# Side-chain substitutions in a minibinder for GTP-dependent dephospho-CoA kinase

The target was GTP-dependent dephospho-CoA kinase from unclassified Candidatus Altiarchaeales.

Target sequence: MMHVLKLTEKLRKELKRPIGEVTNFEEISKNEIKNKIIICVGDKTCELALKNKITPEICIYDSLISRKKIKVPGIVKDLDAREIHIKNPPGHLNLELFDALSSALKSESNFKIVVDGEEDLAALAAITVAPKNSIVFYGQPGEGLVKVCVDEKIKGEVEGIMKRMEEVDFQD

Starting binder sequence: MSEEDKERLLQILDDAYFAADGNEEAQRQIREKIRRVKNGEAKLEDIAKGAIRLLKSNEGHFYILILRLRYFIKQIR

Predicted starting complex, target first:
């Protein structure tokens, strides 16, 4: 049994708006990310970070091999990192993901969090758990790469979103 | 009281400690709850309920932590 937050149709429409700055990795300076915790959400986001010589502490991406026979990008697959595997049903946010992120951030190792399902909402969990001044990168459909500089304001905005989601016990 | 249950509660309390940064009294009370879990000084359910009350009575972004504590209590019943 999973305890999840379920996205409503109204919230889905609101989340089409980016929760941060639309940018690209070519515009990200080394000073901007120096000594900061970096979390990347999405296999393409993870791939682009690595190709731009940005090694995130945490990569969160969909388990494409297990669902769609689409290969994980080689640079992401070959990243030397520990793995955590989490189920996350489409349109839901599994509370276990917060535990996984917390554990990964306390470790000195880099992590891959491989999601069985959909990882779209994982950016909300990353913003919630990450220390202030961390950077979360995620892909926004139709907008591109979004950079979130984690602070108390954005944590509050994300908390407000999650409070409007529906708590559900998901029998899997 | 399993060792797995202690570890799960300790992780949530540790997260709550860091989320309460800037609130020394709340952090002190969370550290005391962590100590009580480690020493077996009370039922884990009671410590978790106390943590929920503490987080609800303080300013902060504690919604998910409260949910994780509520779910923890459900799981150990």
């Amino acid at each position: 049994m999973m305890h999840v937050l379920k996205l409503t149709e109204k919230l889905r429409k609101e989340l089409k708006r980016p929760i941060g700055e639309v940018t690209n990795f070519e515009e990200i300076s080394k000073n901007e990310i120096k000594n900061k915790i970096i979390i990347c959400v999405g296999d393409k986001t993870c791939e682009l970070a690595l190709k731009n010589k940005i090694t995130p502490e945490i990569c969160i991406y969909d388990s494409l091999i297990s669902r769609k026979k689409i290969k994980v990008p080689g640079i992401v697959k070959d990243l030397d990192a520990r793995e955590i595997h989490i189920k996350n049903p489409p349109g839901h946010l599994n509370l276990e993901l917060f535990d996984a992120l917390s554990s990964a951030l306390k470790s000195e190792s880099n992590f891959k969090i491989v999601v069985d399902g959909e990882e779209d909402l994982a950016a909300l969990a990353a913003i919630t758990v990450a220390p202030k001044n961390s950077i979360v990168f995620y892909g926004q459909p139709g907008e591109g790469l979004v950079k979130v500089c984690v602070d108390e304001k954005i944590k509050g905005e994300v908390e407000g979103i999650m409070k409007r989601m529906e708590e559900v016990d998901f029998q899997d | 009281m399993s060792e797995e249950d202690k570890e799960r509660l300790l992780q949530i309390l540790d997260d709550a400690y860091f989320a309460a940064d800037g609130n020394e009294e709340a952090q002190r009370q969370i550290r005391e709850k962590i100590r009580r879990v480690k020493n077996g000084e009370a039922k884990l359910e009671d410590i978790a309920k106390g943590a929920i009350r503490l987080l609800k009575s303080n300013e902060g972004h504690f919604y998910i932590l409260i949910l994780r504590l509520r779910y923890f209590i459900k799981q150990i019943r």

All structures and effects came from comparing computational predictions of the interface, not from measurement.

## The binder's loop and the adjoining helix 4

The first candidate, carrying Gly50Ala and His61Arg, was predicted to outbind the starting design. In the binder's loop, His61 had hydrogen-bonded to target Glu152 and Glu159. Arg61 instead formed a salt bridge with Glu152, despite lying near the target's positive Lys155. Position 50, in helix 3, made no steady target contact before or after. The bridge may have helped, but alanine also stabilizes helices, and neither change was tested alone. Both were kept in the parent, the best design so far.

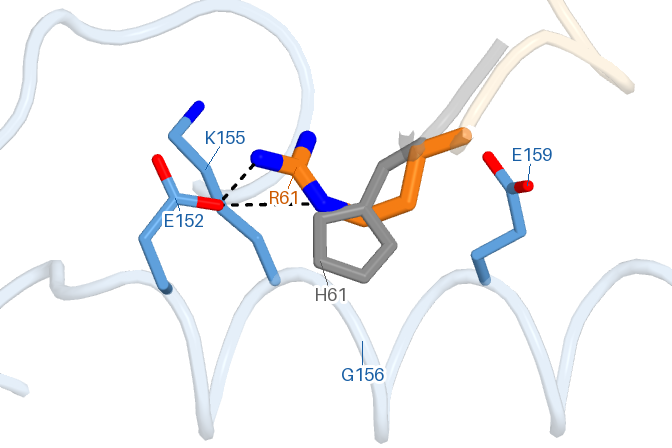
His61Arg near target Glu152, Lys155 and Glu159, with the old side chain gray, the new one orange and target residues blue. Throughout, dashed lines are the polar contacts of just the one model drawn; a bond that most other predictions lack is treated as absent in the text.

Against this parent, the Arg61Glu candidate bound more weakly in the model. Reversing the charge removed the salt bridge to target Glu152 and put a carboxylate beside target Glu159, suggesting that this acidic patch disfavored another acid.

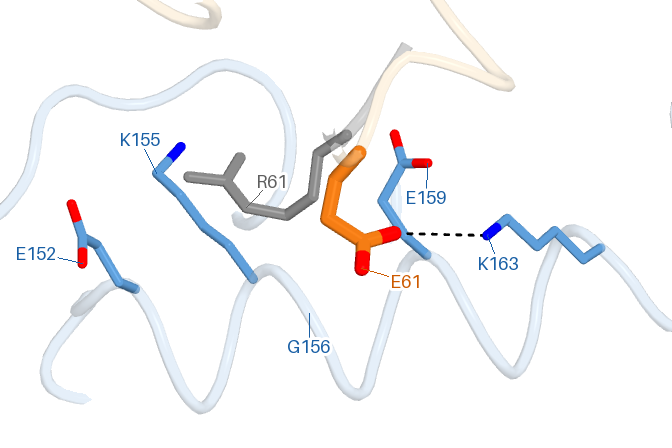
Arg61Glu near target Glu152, Lys155, Gly156 and Glu159.

Introducing Tyr63Thr and Lys74Arg into helix 4 gave much looser predicted binding. Tyr63 had rested against target Glu159, Met162 and Lys163 and hydrogen-bonded to Glu167. The smaller threonine hydrogen-bonded to Glu159 but packed only against Lys163. Arg74 kept the salt bridge to target Asp169 and added a hydrogen bond to His3. Losing the ring may have mattered, though the two effects could not be separated.

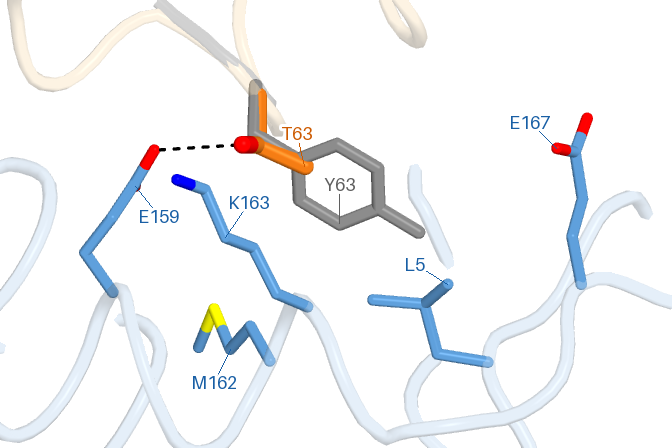
Tyr63Thr among target Glu159, Met162, Lys163 and Glu167.

## Helix 1 opposite target Ser102 and Ser103

With Gln11His in place, the binder was predicted to engage the target less well than the parent did. Gln11 had hydrogen-bonded to the target backbone at Asp99 and Ser103 and lain against Ser102 and Ser103. Histidine made broadly similar contacts, while binder Tyr71 lost its packing with target Leu95. The local contacts offered no clear explanation.

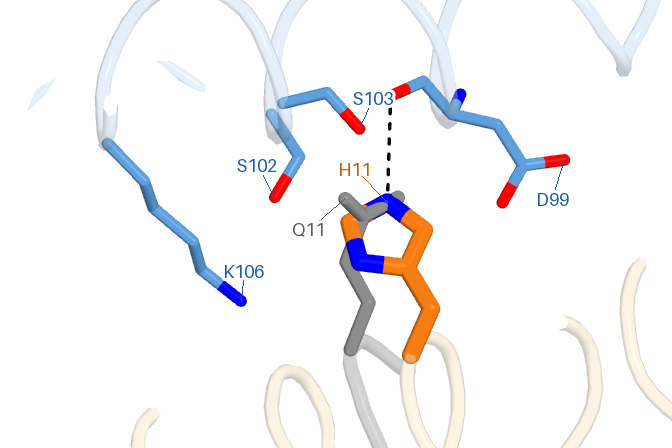
Gln11His facing target Asp99, Ser102, Ser103 and Lys106.

The binder with Gln11Leu was expected to outbind the parent. Leucine gave up glutamine's hydrogen bonds and settled against target Asp99, Ser102, Ser103 and Lys106. Even polar residues present carbon atoms for packing, and leucine plausibly covered these without the cost of stripping water from an amide or imidazole. Binder Tyr63 also regained a backbone hydrogen bond to target Glu159. This candidate became the parent.

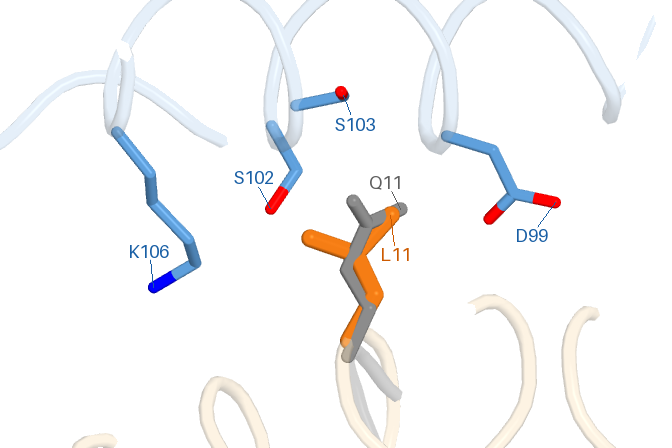
Gln11Leu facing target Asp99, Ser102, Ser103 and Lys106.

## Around target Glu159 and Glu167

Set against the new parent, the Arg70Lys candidate had about the same computed affinity and was not adopted. Arg70, in helix 4, had formed a salt bridge with target Glu167, whereas the shorter lysine found no lasting partner. That bridge apparently added little, as is common when water competes for the charges.

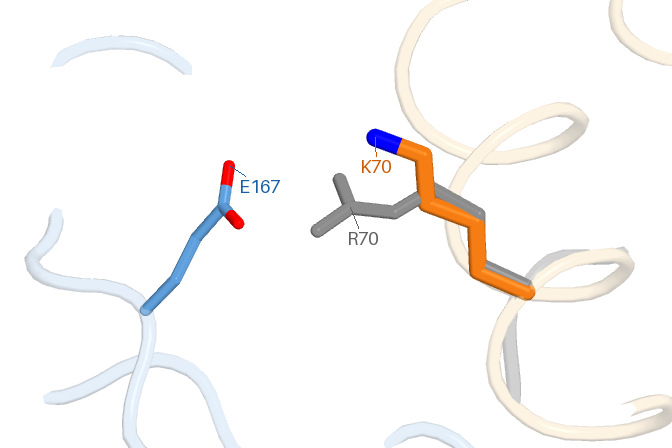
Arg70Lys beside target Glu167.

Introducing Phe62Lys left predicted binding steady, so the parent stayed. This loop residue hydrogen-bonded to target Glu159 through its backbone both before and after, which probably explained why such a different side chain was tolerated.

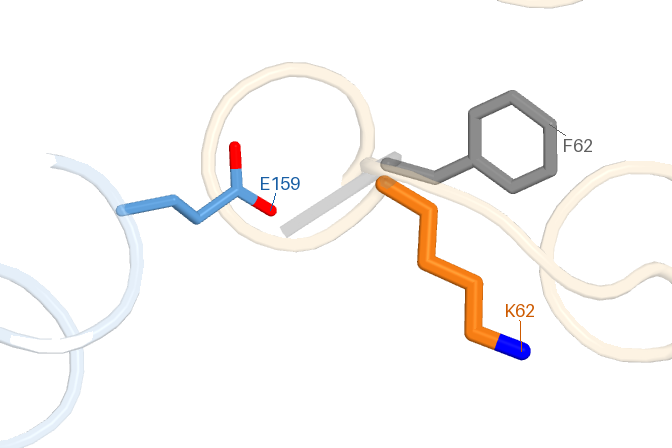
Phe62Lys beside target Glu159.

With Arg61Met and Arg68Lys together, modelled engagement was far poorer than the parent's. Met61 preserved the loop's packing but could not form the salt bridge to target Glu152. In helix 4, Lys68 still paired with target Asp99 but lacked arginine's contact with Phe98. Binder Leu11 also lost much of its packing, and binder Asp15 came near the like-charged Asp99. Either substitution could have driven this wider disturbance.

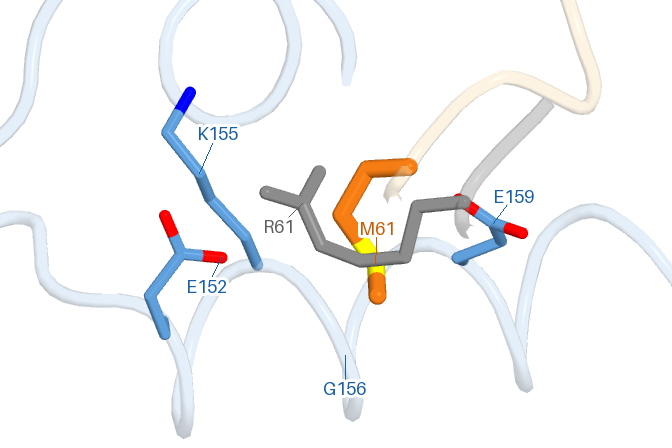
Arg61Met near target Glu152, Lys155, Gly156 and Glu159.

The binder with Tyr63His roughly matched the parent in predicted affinity and was not carried forward. Histidine retained the backbone hydrogen bond to target Glu159 and the packing against Lys163, while dropping the packing against Glu159 and Met162 and the bond to Glu167. A smaller ring thus seemed sufficient here.

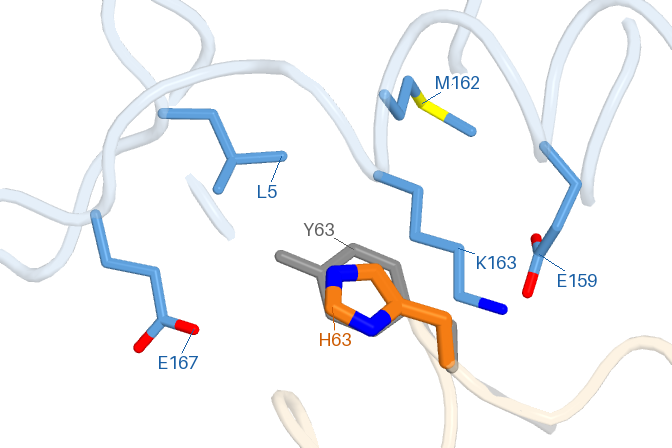
Tyr63His among target Glu159, Met162, Lys163 and Glu167.

Compared with the parent, the candidate combining Ile64Leu and Arg70Glu bound far more weakly in the model. Leu64 kept isoleucine's contacts with target Phe98 and Met162 and added Thr128, while Glu70 lost the bridge to Glu167. The backbones of binder Phe62 and Tyr63 also let go of target Glu159. Since Arg70Lys had shed the same bridge harmlessly, the new negative charge or leucine's different branching seemed likelier causes.

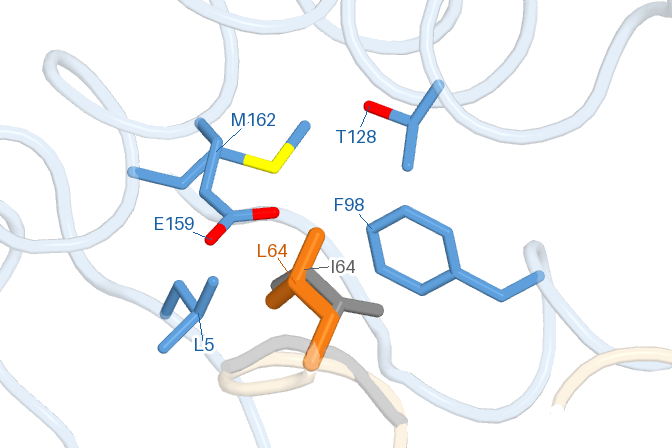
Ile64Leu near target Phe98, Thr128 and Met162.

## The margins of helix 1

Introducing Ile12Glu loosened predicted binding sharply. Isoleucine had only grazed target Asp99, but glutamate brought a negative charge close to it, and the binder's backbone hydrogen bonds to target Glu159 disappeared. Repulsion was the likely cause, illustrating how a marginal position can still restrict the choice of charge.

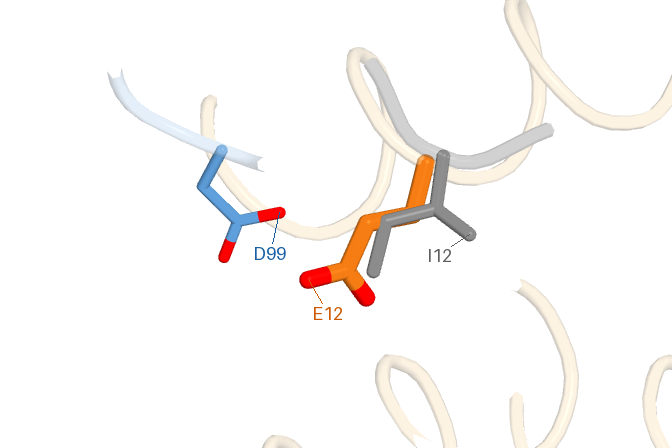
Ile12Glu beside target Asp99.

With Glu7Gln in place, the target was expected to be held about as well as by the parent, which was retained. Neither side chain touched the target consistently, in keeping with a charge that mattered little to the interface.

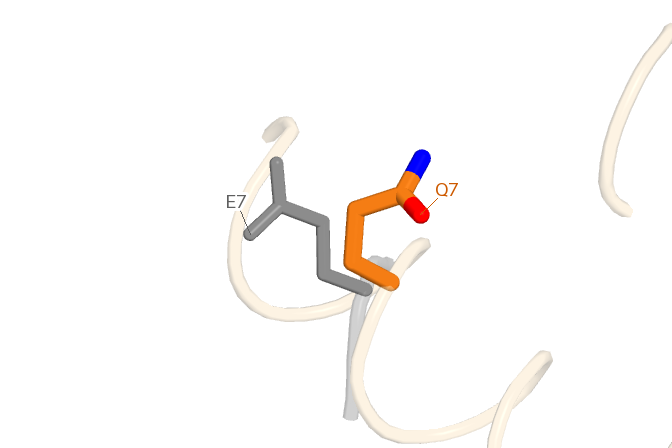
Glu7Gln, with no target residue close enough to be drawn.

## Helix 4 across the target's nonpolar surface

The binder with Tyr63Trp and Leu67Phe fell far short of the parent in predicted binding. Both larger rings kept the earlier packing partners and also reached target Leu5. However, position 63 lost its hydrogen bonds to target Glu159 and Glu167, and binder Phe62 lost its backbone bond to Glu159. Extra bulk at either site may have unseated the neighboring loop.

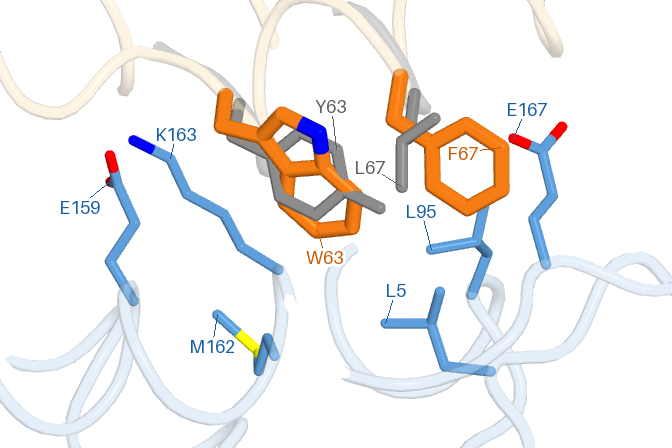
Tyr63Trp and Leu67Phe near target Leu5, Leu95, Met162 and Glu167.

Relative to the parent, the candidate with Phe62Met and Arg68Leu had far weaker computed binding. It could not be placed reliably on the target, so its contacts were unknown. Leucine could not reproduce Arg68's salt bridge to target Asp99, and position 62 had already tolerated lysine, which cast suspicion on Arg68Leu without isolating it.

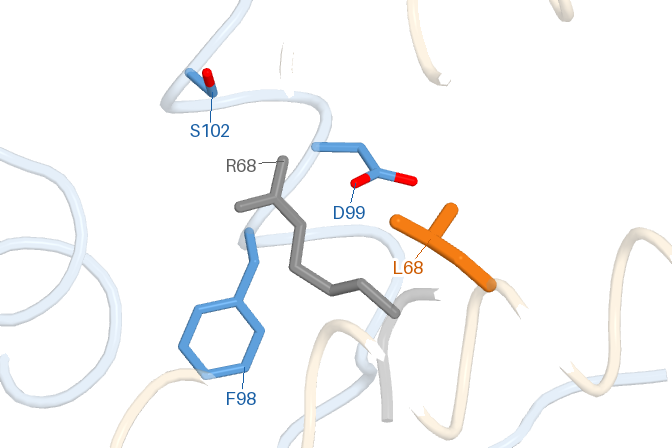
Arg68Leu laid onto the parent's pose, near target Phe98, Asp99 and Ser102.

Introducing Tyr63His with Ile64Phe produced much looser modelled binding. Phe64 left target Phe98 and lay against Leu5, Glu159, Met162 and Lys163, while binder residues 62 and 63 lost their backbone bonds to Glu159. Because Tyr63His alone had been about neutral, phenylalanine was implicated, at least in this pairing. Its ring was probably too large for isoleucine's niche.

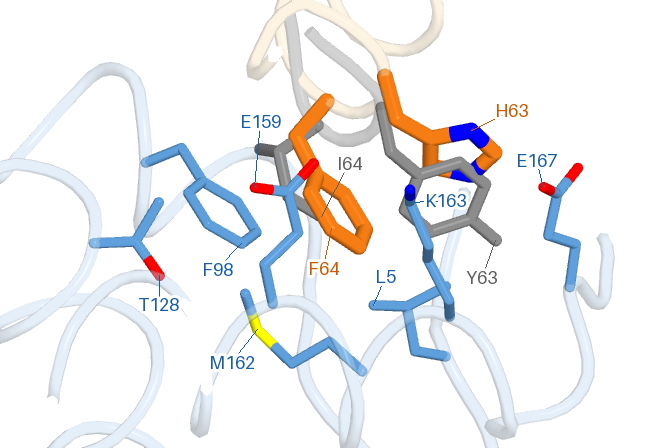
Ile64Phe and Tyr63His near target Leu5, Phe98, Glu159, Met162 and Lys163.

## Helices 1 and 4 along target Leu95 to Lys106

With Asp15Leu and Gln75Met in place, predicted engagement was far worse than the parent's. Asp15 had hydrogen-bonded to target Ser102 and formed a salt bridge with Lys106, and leucine exchanged these for contact with Val129. Position 75 had no stable target contact in either form. The lost polar pairings were the more plausible cause, although neither substitution was tried separately.

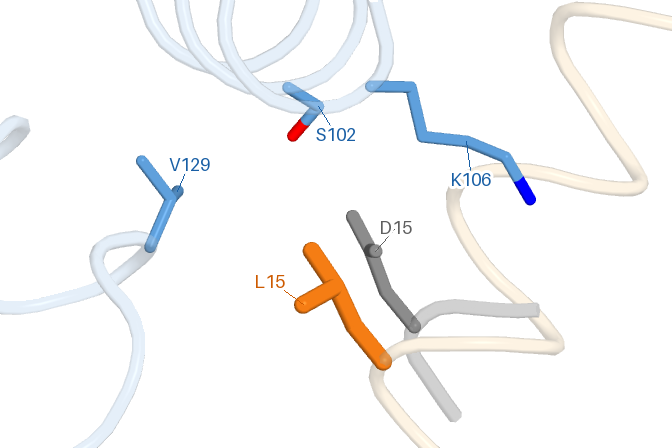
Asp15Leu near target Ser102, Lys106 and Val129.

The binder with Ile12Ser and Leu67Val was predicted to underperform the parent. Ser12 still just brushed target Asp99, and Val67, like leucine, lay against target Leu95 and Glu167, so the contacts did not explain the decline. Both new residues are smaller, and looser packing was one possibility.

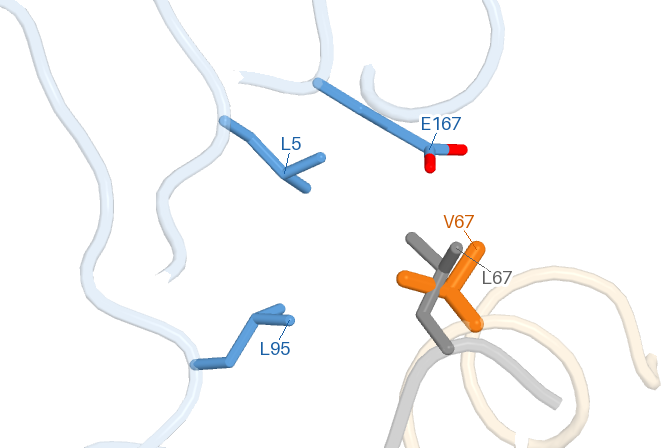
Leu67Val near target Leu5, Leu95 and Glu167.

Against the parent, the candidate with Arg68Ala and Tyr71Glu was expected to bind far more weakly, and no dependable bound arrangement emerged. In the parent, Arg68 had contacted target Phe98 and Asp99, while Tyr71 had packed against His3 and Leu95 and hydrogen-bonded to the Met1 backbone. Removing the positive side chain, replacing the ring with an acid, or both could have been responsible.

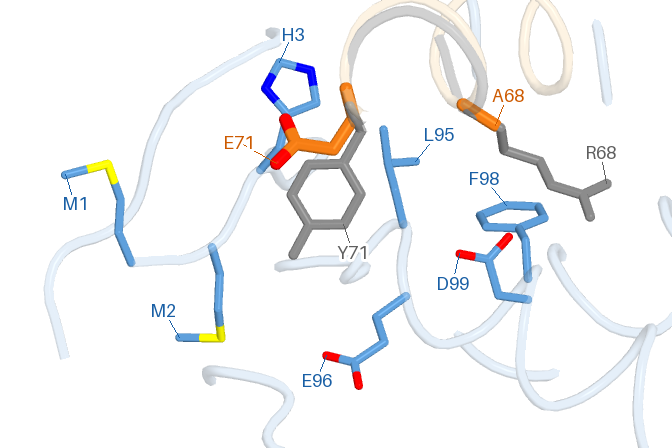
Tyr71Glu and Arg68Ala near target Met1, His3, Leu95, Phe98 and Asp99.

## The interface as a whole

The best design carried Gln11Leu, Gly50Ala and His61Arg. It had a confidently modelled interface and was predicted to bind far better than the starting design.

Final binder sequence: MSEEDKERLLLILDDAYFAADGNEEAQRQIREKIRRVKNGEAKLEDIAKAAIRLLKSNEGRFYILILRLRYFIKQIR

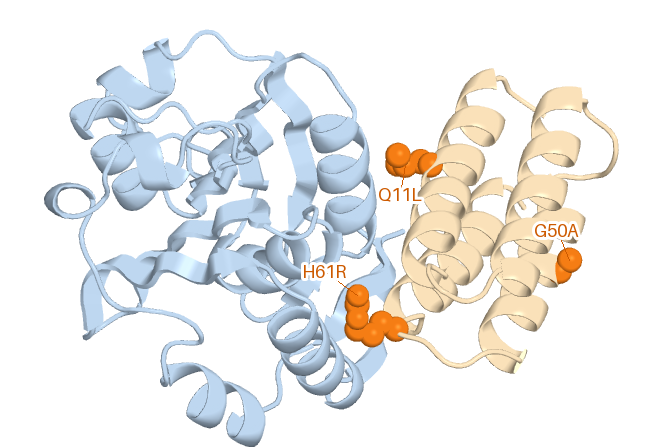
The final complex, with the target pale blue, the binder pale orange and side chains that differ from the start as orange spheres.

In binder helix 1, the predictions favored leucine at 11 for packing, alongside Asp14 and Asp15 paired with target Lys106, although Asp14 was never varied. In the loop, they favored arginine at 61 opposite target Glu152, followed by a backbone positioned to hydrogen-bond to Glu159.

In helix 4, the preferred pattern was tyrosine or histidine at 63, medium-sized aliphatic side chains in Ile64 and Leu67, and Arg68 spanning target Phe98 and Asp99. Tyr71 against target His3 and Leu95, and Lys74 opposite target Asp169, completed the surface. Much of this evidence came from paired substitutions, leaving individual contributions uncertain.

Binder positions 7, 62 and 70 tolerated the single changes tried. The predictions disfavored acids at 12 and 61, and combinations that enlarged 64 or 67 or replaced Asp15 or Arg68.